# Substitutions in a minibinder against a histidine phosphatase family protein

A phenylalanine in a surface loop marks this site on the target, a histidine phosphatase family protein. Nearby helices add valine and isoleucine side chains, bordered by charged and polar residues. The binder is a helical miniprotein of 69 residues. Every structure and binding effect described here is computed rather than measured.

Target sequence: MDLLLVRHGVSEHNTSDVISGGTSNPNLSQAGVKQVEEVSKLIDNSKLDRVYASPLIRAKRTAQILTDFQKEIITDDRLREMNFGSWDGQHAEELKIKYPDAFDDLGTINSKYAEYAENGETFSQVADRVEEFLSEIQPDANDKTIMIVCHGFVIRSLIARWFKLKIEDVMTVRNVSFTELHFEKNDIERPRLMTFNRTEPLYYGLKR

Starting binder: EYDPKDFLKFLDKTDDFLDKKGFSESERFVGFRLFYRAFRKNSEKALEFLDNLSDDFTFDDLIYFVRNQ

A model of the two together, with the target as the first chain:
């Protein structure tokens, strides 16, 4: 199985200070729609066997636009962004003042946030639910190329899980970035990394 | 060529319509694809059509509209 992980386009909350987790459903911004539409011109849909997305509208719409509405988008709740619990919908700048050790030097939430946020998911819990999803689909997808459009903290959690990295050593990927992995037959625990956080998909889905 | 604002408006109106009608996921996929094809051909006319949809509009009416563009 070949897997393309794509982070959704820029959302209305990505251009603001508002934390957008699994319980927030902001739409793509005008800039985000334009961003995804430009990348869609570089995608060869004939190389995609299945397209999955988070049910959150920013991810589902990214999947639709990216594939030029030529692919059915199959949603699954396990692909949602990290649920930040009580921090979801809050202003990141206010939380950084109160809990500075829960943010890195670039202002991105780290693993300590779960000590302060009520009912927030851990990075390990996010990886667990996505691996459960992957184990369900893999038997029918061993020889297929699968696209999943999801979220920055989902992709970050998976990379840290698969390569035994500290979360603090993995950056949150860019909007409409491509991360590509290869899985051997019936093995979702040990993928091999082909590409990480690429914003110009020059090979997969590109016309020559 | 079309404005990103018009495209967002198209996406929002299409979602609202398909959700309001309670279409299946397969019908939603076909509906989106057909409306998008019409929007690319004439974005102004597709938006005008979406603005004037009646509550009695069916999936068959959608197919008829697209075939007559």

At the start, the binder's first helix lays Phe7, Leu8 and Leu11 across a patch formed by target Gln30, Val33, Arg61, Ile65 and Phe69. Its second helix follows the target loop from Asp68 to Glu72. Each step is compared with the working design, the best one so far.

## Step 1: Glu25Tyr and Ser26Tyr

Together, Glu25Tyr and Ser26Tyr are predicted to diminish binding sharply. Both original residues, in helix 2, only graze the target. Tyr25 now packs against target Glu72 and Ile74 and hydrogen-bonds to Thr75, while Tyr26 makes a backbone hydrogen bond with Glu72. However, binder Tyr36 and Arg40 lose their packing and salt bridge with target Asp68. The bulky rings may gain contacts at one end of the helix at the other end's expense.

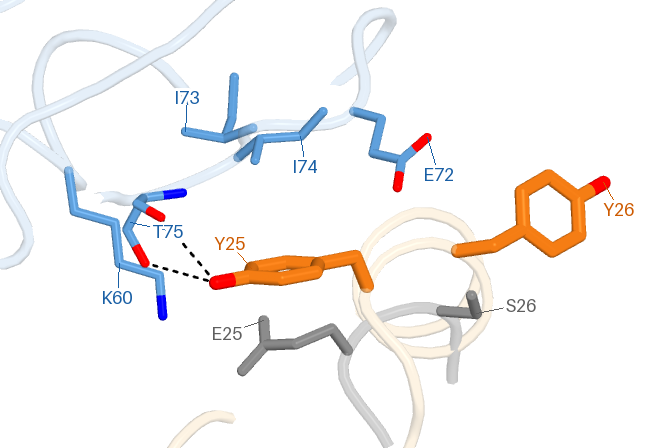
Glu25Tyr and Ser26Tyr near target Lys60 and Glu72 to Thr75, with old side chains gray, new ones orange and target residues blue. Only one of the repeated predictions is pictured each time, with dashes for its possible hydrogen bonds; a bond that most other predictions lack is treated as absent in the text.

## Step 2: Leu11Met and Ser26His

With Leu11Met and Ser26His, the binder is predicted to bind better. Met11, in helix 1, keeps leucine's contacts with target Arg61 and Phe69 and also reaches Ile65, plausibly because its chain is longer and more flexible. His26, like the serine, only brushes target Glu72. Neither substitution is tested alone, and both enter the working design.

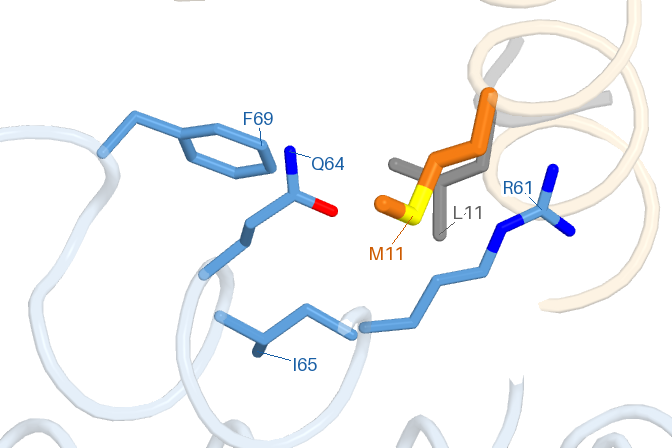
Leu11Met beside target Arg61, Gln64, Ile65 and Phe69.

## Step 3: Phe7Trp and Met11Ile

The variant carrying Phe7Trp and Met11Ile underperforms badly in silico. Phe7 had rested on target Val33, Ile65 and Phe69, with Met11 sharing the latter residues. The new complex cannot be modelled reliably. A larger ring and a stiffer, branched neighbour may fit this hydrophobic patch poorly.

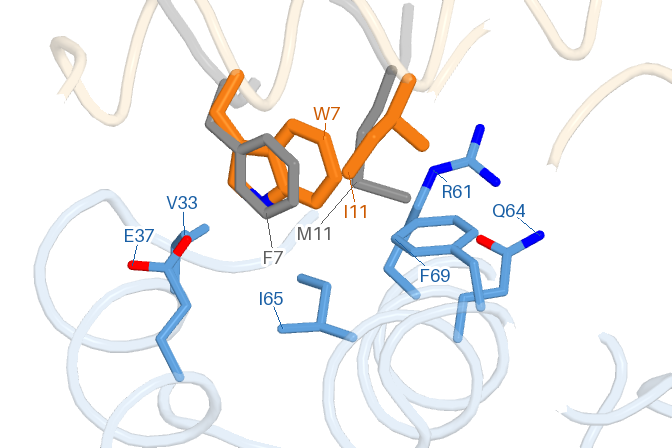
Phe7Trp and Met11Ile with target Val33, Glu37, Arg61, Ile65 and Phe69.

## Step 4: Phe29Arg and Tyr36Arg

Phe29Arg and Tyr36Arg are predicted to diminish binding greatly. In helix 2, Phe29 had lain along target Gln70, Lys71 and Glu72, while Tyr36 hydrogen-bonded to Asp68 and packed against it and Phe69. No dependable binding mode emerges, suggesting that flexible, charged chains do not replace these flat rings despite the acids nearby.

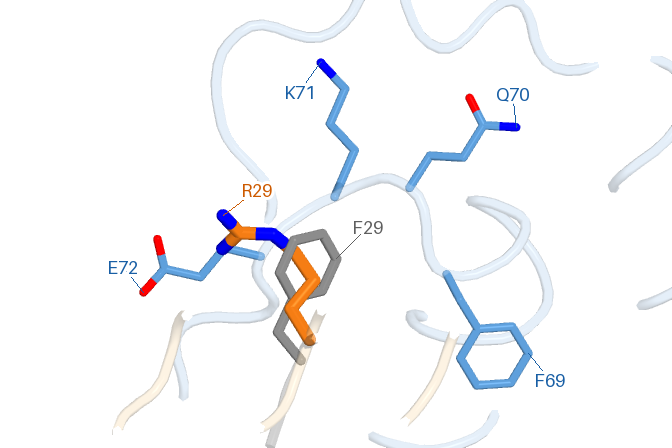
Phe29Arg beside the target loop from Phe69 to Glu72.

## Step 5: Pro4Gln, Phe29Ile and Arg40Glu

Combining Pro4Gln, Phe29Ile and Arg40Glu gives a binder predicted to bind far worse. The changes remove the proline lying on target Gln30 and Val33, the ring along the loop, and the positive partner of target Asp68. The binder's placement becomes uncertain, and any of these changes could be responsible.

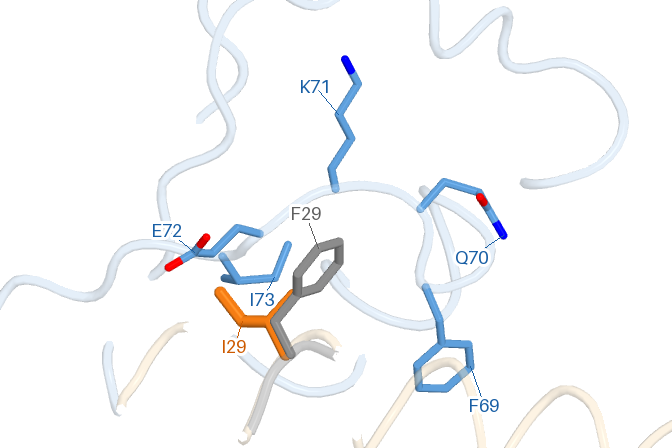
Phe29Ile near target Phe69 to Ile73, with the variant laid onto the earlier design's pose.

## Step 6: Phe32Arg and Arg33Lys

Phe32Arg with Arg33Lys is predicted to boost binding. In helix 2, Arg32 still packs on target Phe69 but brings positive charge close to Lys60 and Arg61. Lys33 gives up arginine's hydrogen bond to target Gln70. Binder Phe7 gains packing on target Arg61, while Asp12 loses its salt bridge there and Met11 loses its backbone bond to Arg61 and its contact with Ile65. These contacts do not readily explain the gain. Both substitutions are carried forward.

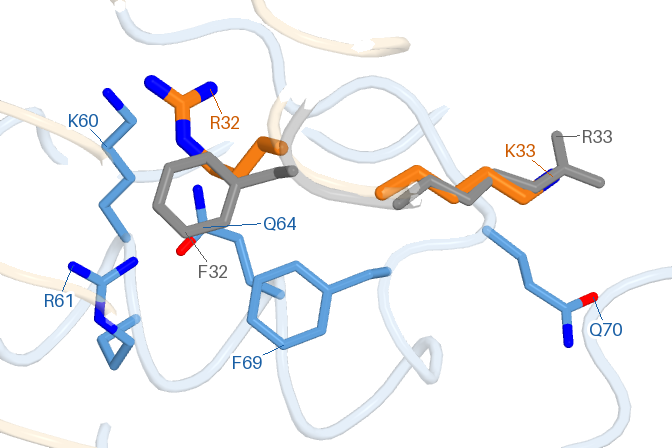
Phe32Arg and Arg33Lys near target Lys60, Arg61, Gln64, Phe69 and Gln70.

## Step 7: Tyr2Arg and Phe29Arg

A binder with Tyr2Arg and Phe29Arg is predicted to bind much worse. Tyr2, in the N-terminal loop, had packed against target Glu37. Arginine could in principle pair with that acid, but no convincing complex forms in the model. Losing the Phe29 ring is a suspect shared with steps 4 and 5.

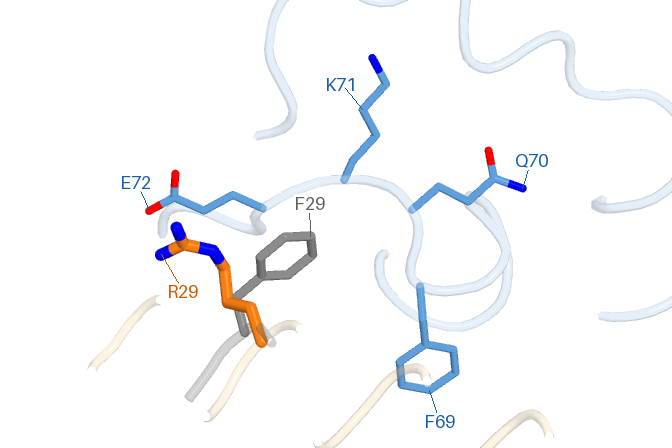
Phe29Arg against target Phe69, Gln70, Lys71 and Glu72.

## Step 8: Glu25Tyr and Arg32Gln

Glu25Tyr plus Arg32Gln underperforms in silico. Tyr25 again hydrogen-bonds to target Thr75. Gln32 removes the close approach of positive charges but makes only glancing contact with target Phe69. Binder Asp12 regains its salt bridge, yet Arg40 loses its own with target Asp68, as in step 1. Tyrosine at 25 may therefore unsettle the helix's far end.

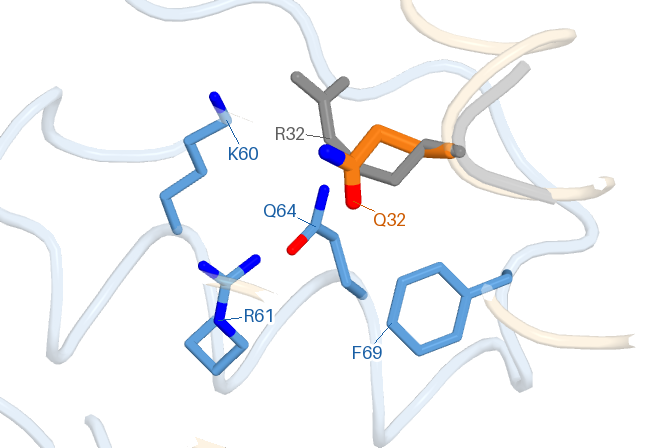
Arg32Gln near target Lys60, Arg61, Gln64 and Phe69.

## Step 9: Glu1Gly, Arg37Glu and Asn52Lys

The binder bearing Glu1Gly, Arg37Glu and Asn52Lys outperforms the working design in silico. None of the original residues touches the target consistently, and afterwards only Gly1 skims target Glu37. Removing a negative charge near that acid might help, as might effects on the binder's fold in helices 2 and 3, but the contacts do not settle it. All three join the working design.

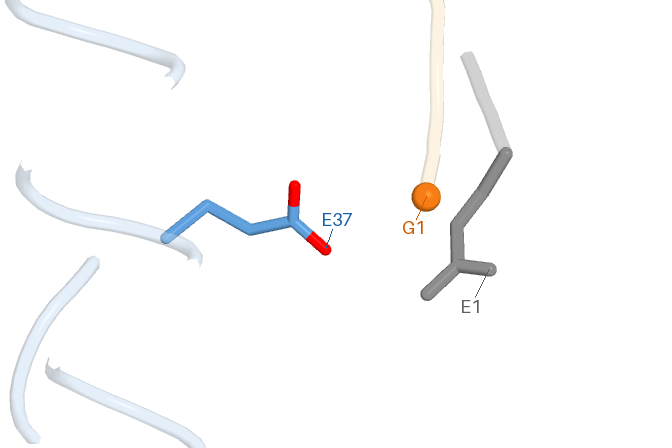
Glu1Gly near target Glu37.

## Step 10: Phe7Leu and Phe29Ile

Phe7Leu and Phe29Ile are predicted to diminish binding severely. Leu7 scarcely reaches target Val33 and Ile65 and loses Arg61 and Phe69. Ile29 holds on to target Glu72 alone, and binder Tyr36 loses its hydrogen bond to target Asp68. Both replacements are hydrophobic, so the size and flat shape of phenylalanine probably matter at one or both positions.

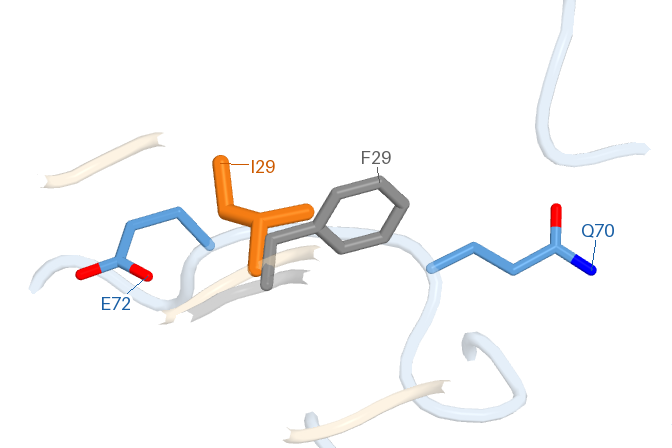
Phe29Ile near target Gln70 and Glu72, with the old binder laid onto the new pose.

## Step 11: Pro4Val and Arg40Glu

Introducing Pro4Val and Arg40Glu leaves the binder predicted to bind far worse. Val4 preserves proline's packing at the start of helix 1 and adds target Lys34, though binder Tyr2, Phe7 and Leu8 each lose some packing. Glu40 turns the salt bridge with target Asp68 into a meeting of negative charges, a likely contributor here and in step 5.

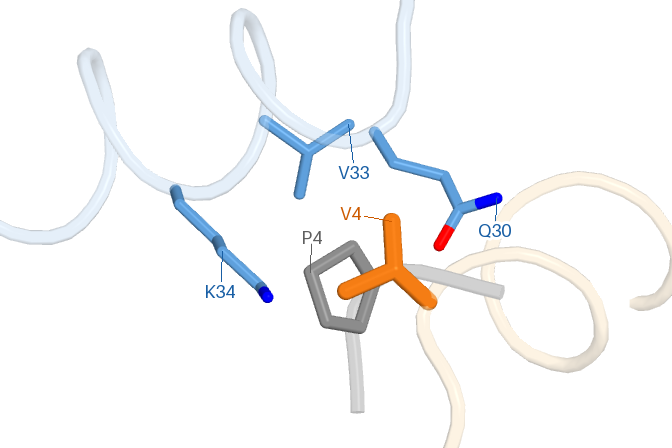
Pro4Val beside target Gln30, Val33 and Lys34.

## Step 12: Phe10Leu, Glu27Gln and Ile63Met

Phe10Leu, Glu27Gln and Ile63Met together underperform in silico. These positions, in helices 1, 2 and 4, have no lasting target contact before or after. Binder Met11 and Asp12 recover their earlier contacts, while Phe7 slips off target Arg61. The effect is presumably indirect, perhaps through the binder's internal packing.

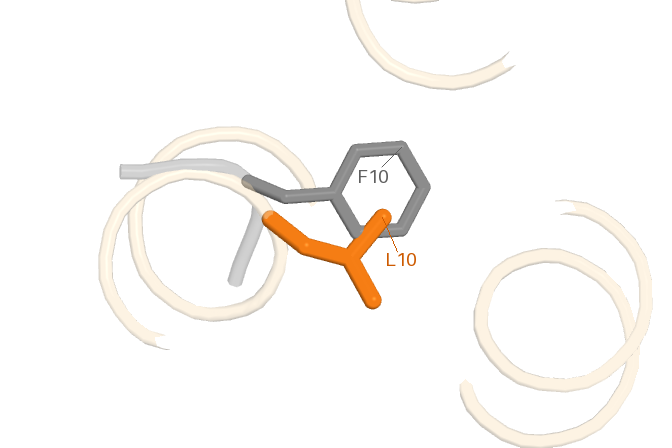
Phe10Leu, with no target residue close enough to be drawn.

## Step 13: Asp3Thr, Gly22Asn and Ala38Leu

With Asp3Thr, Gly22Asn and Ala38Leu, the design is predicted to bind worse. Positions 3 and 22 lie in loops and 38 in helix 2, and none engages the target steadily in either form. Binder Tyr2 gains a hydrogen bond to target Glu37, so the contacts leave the decline unexplained.

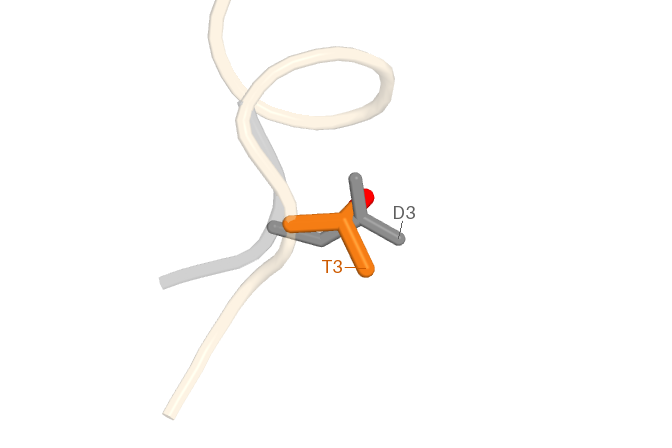
Asp3Thr, with no target residue near enough to appear.

## Step 14: Phe10Leu and Arg40Lys

Pairing Phe10Leu with Arg40Lys is predicted to diminish binding. Lys40 keeps the salt bridge to target Asp68, and Leu10 stays clear of the target. As in step 12, binder Phe7 loses target Arg61. Phe10 may support the contact face from behind, although a cost from lysine cannot be excluded.

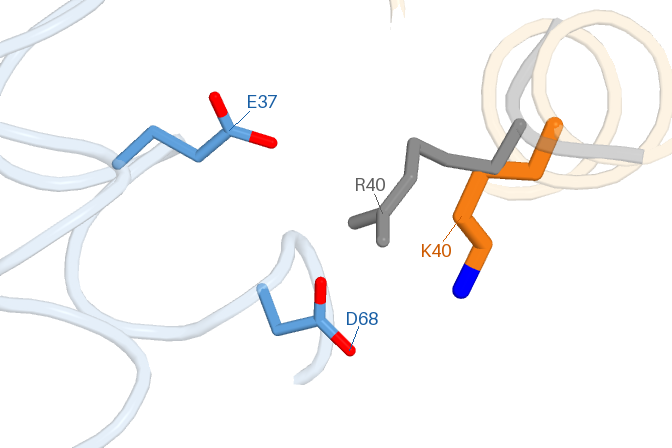
Arg40Lys with target Glu37 and Asp68.

## Step 15: Asp15Tyr and Arg32Asn

The Asp15Tyr and Arg32Asn variant underperforms in silico. Tyr15, in helix 1, trades aspartate's salt bridge with target Arg61 for a faint contact. Asn32 keeps the packing on target Phe69 without adding positive charge. Binder Asp12 now pairs with target Arg61, but apparently does not compensate, and Phe7 loses its contact there.

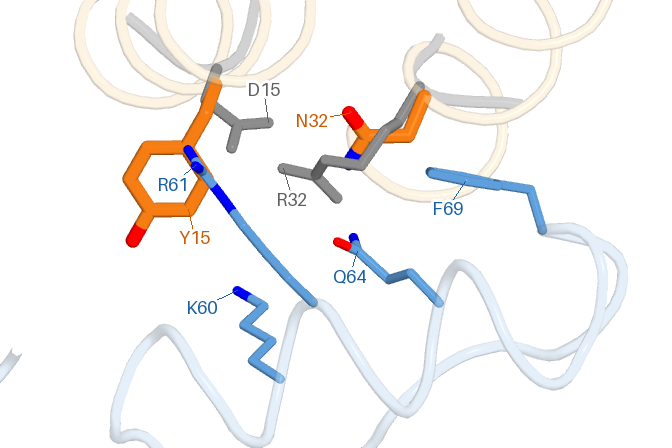
Asp15Tyr and Arg32Asn near target Lys60, Arg61, Gln64 and Phe69.

## Step 16: Phe29Leu and Lys33Asn

Phe29Leu with Lys33Asn is predicted to bind far worse. Lys33 had only a slight contact with target Phe69 and Gln70, whereas Phe29 lay along the loop. The model finds no trustworthy arrangement, which suggests that leucine, like isoleucine and arginine, is a poor stand-in for the ring.

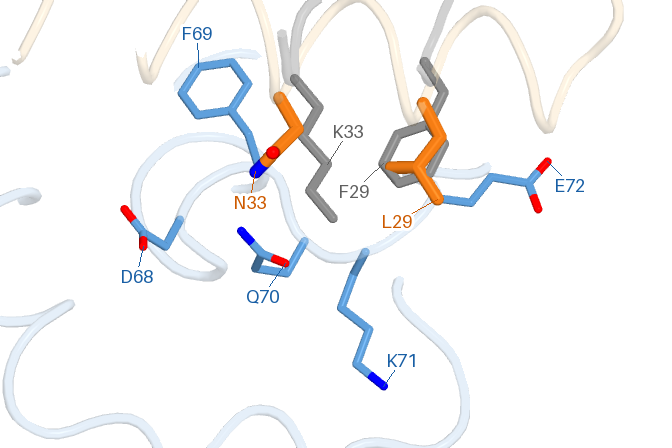
Phe29Leu and Lys33Asn along target Asp68 to Glu72.

## Step 17: Glu25Ser and Arg32His

Glu25Ser and Arg32His leave predicted binding essentially unchanged. Ser25 hydrogen-bonds to target Glu72, which the glutamate only grazed. His32 keeps the packing on target Phe69 and adds a hydrogen bond to Gln64. The extra bonds bring no clear advantage, and the working design stays as it is.

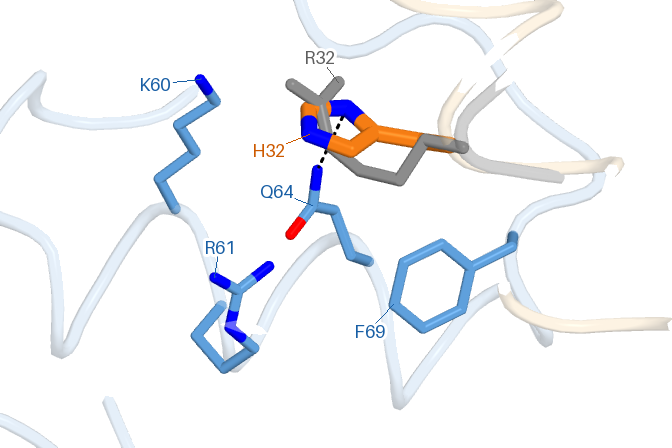
Arg32His near target Lys60, Arg61, Gln64 and Phe69.

## The resulting design

The best design comes from step 9 and carries Glu1Gly, Leu11Met, Ser26His, Phe32Arg, Arg33Lys, Arg37Glu and Asn52Lys. It is predicted to bind far better than the start. Its interface is modelled with confidence and includes a hydrogen bond from binder His26 to target Glu72.

Final binder: GYDPKDFLKFMDKTDDFLDKKGFSEHERFVGRKLFYEAFRKNSEKALEFLDKLSDDFTFDDLIYFVRNQ

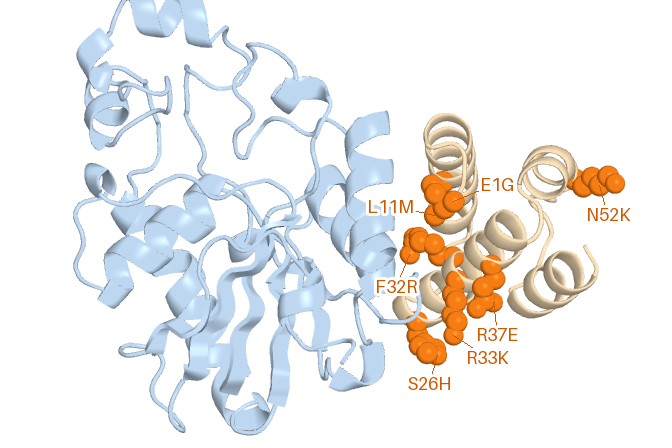
The whole final complex, with the target pale blue, the binder pale orange and side chains that differ from the start as orange spheres.

## What this target wants

The predictions favor a hydrophobic face on the binder's first helix, with Pro4 and Leu8 over target Gln30 and Val33, Phe7 spanning Val33, Arg61, Ile65 and Phe69, and Met11 beside it. On the second helix, they favor Phe29 along target Gln70 to Glu72 and Tyr36 over Asp68 and Phe69. Charges at the rim should complement the target, with binder Asp15 facing Arg61 and binder Arg40 facing Asp68. Binder position 32 appears more tolerant, with arginine or histidine resting on target Phe69.

Because substitutions always came in groups, single-residue lessons remain inferences. Still, the predictions argue against replacing binder Phe7 or Phe29, placing an acid at 40 or tyrosine at 25, or shrinking Phe10 even though it lies off the interface. Added hydrogen bonds do not by themselves signal better predicted binding.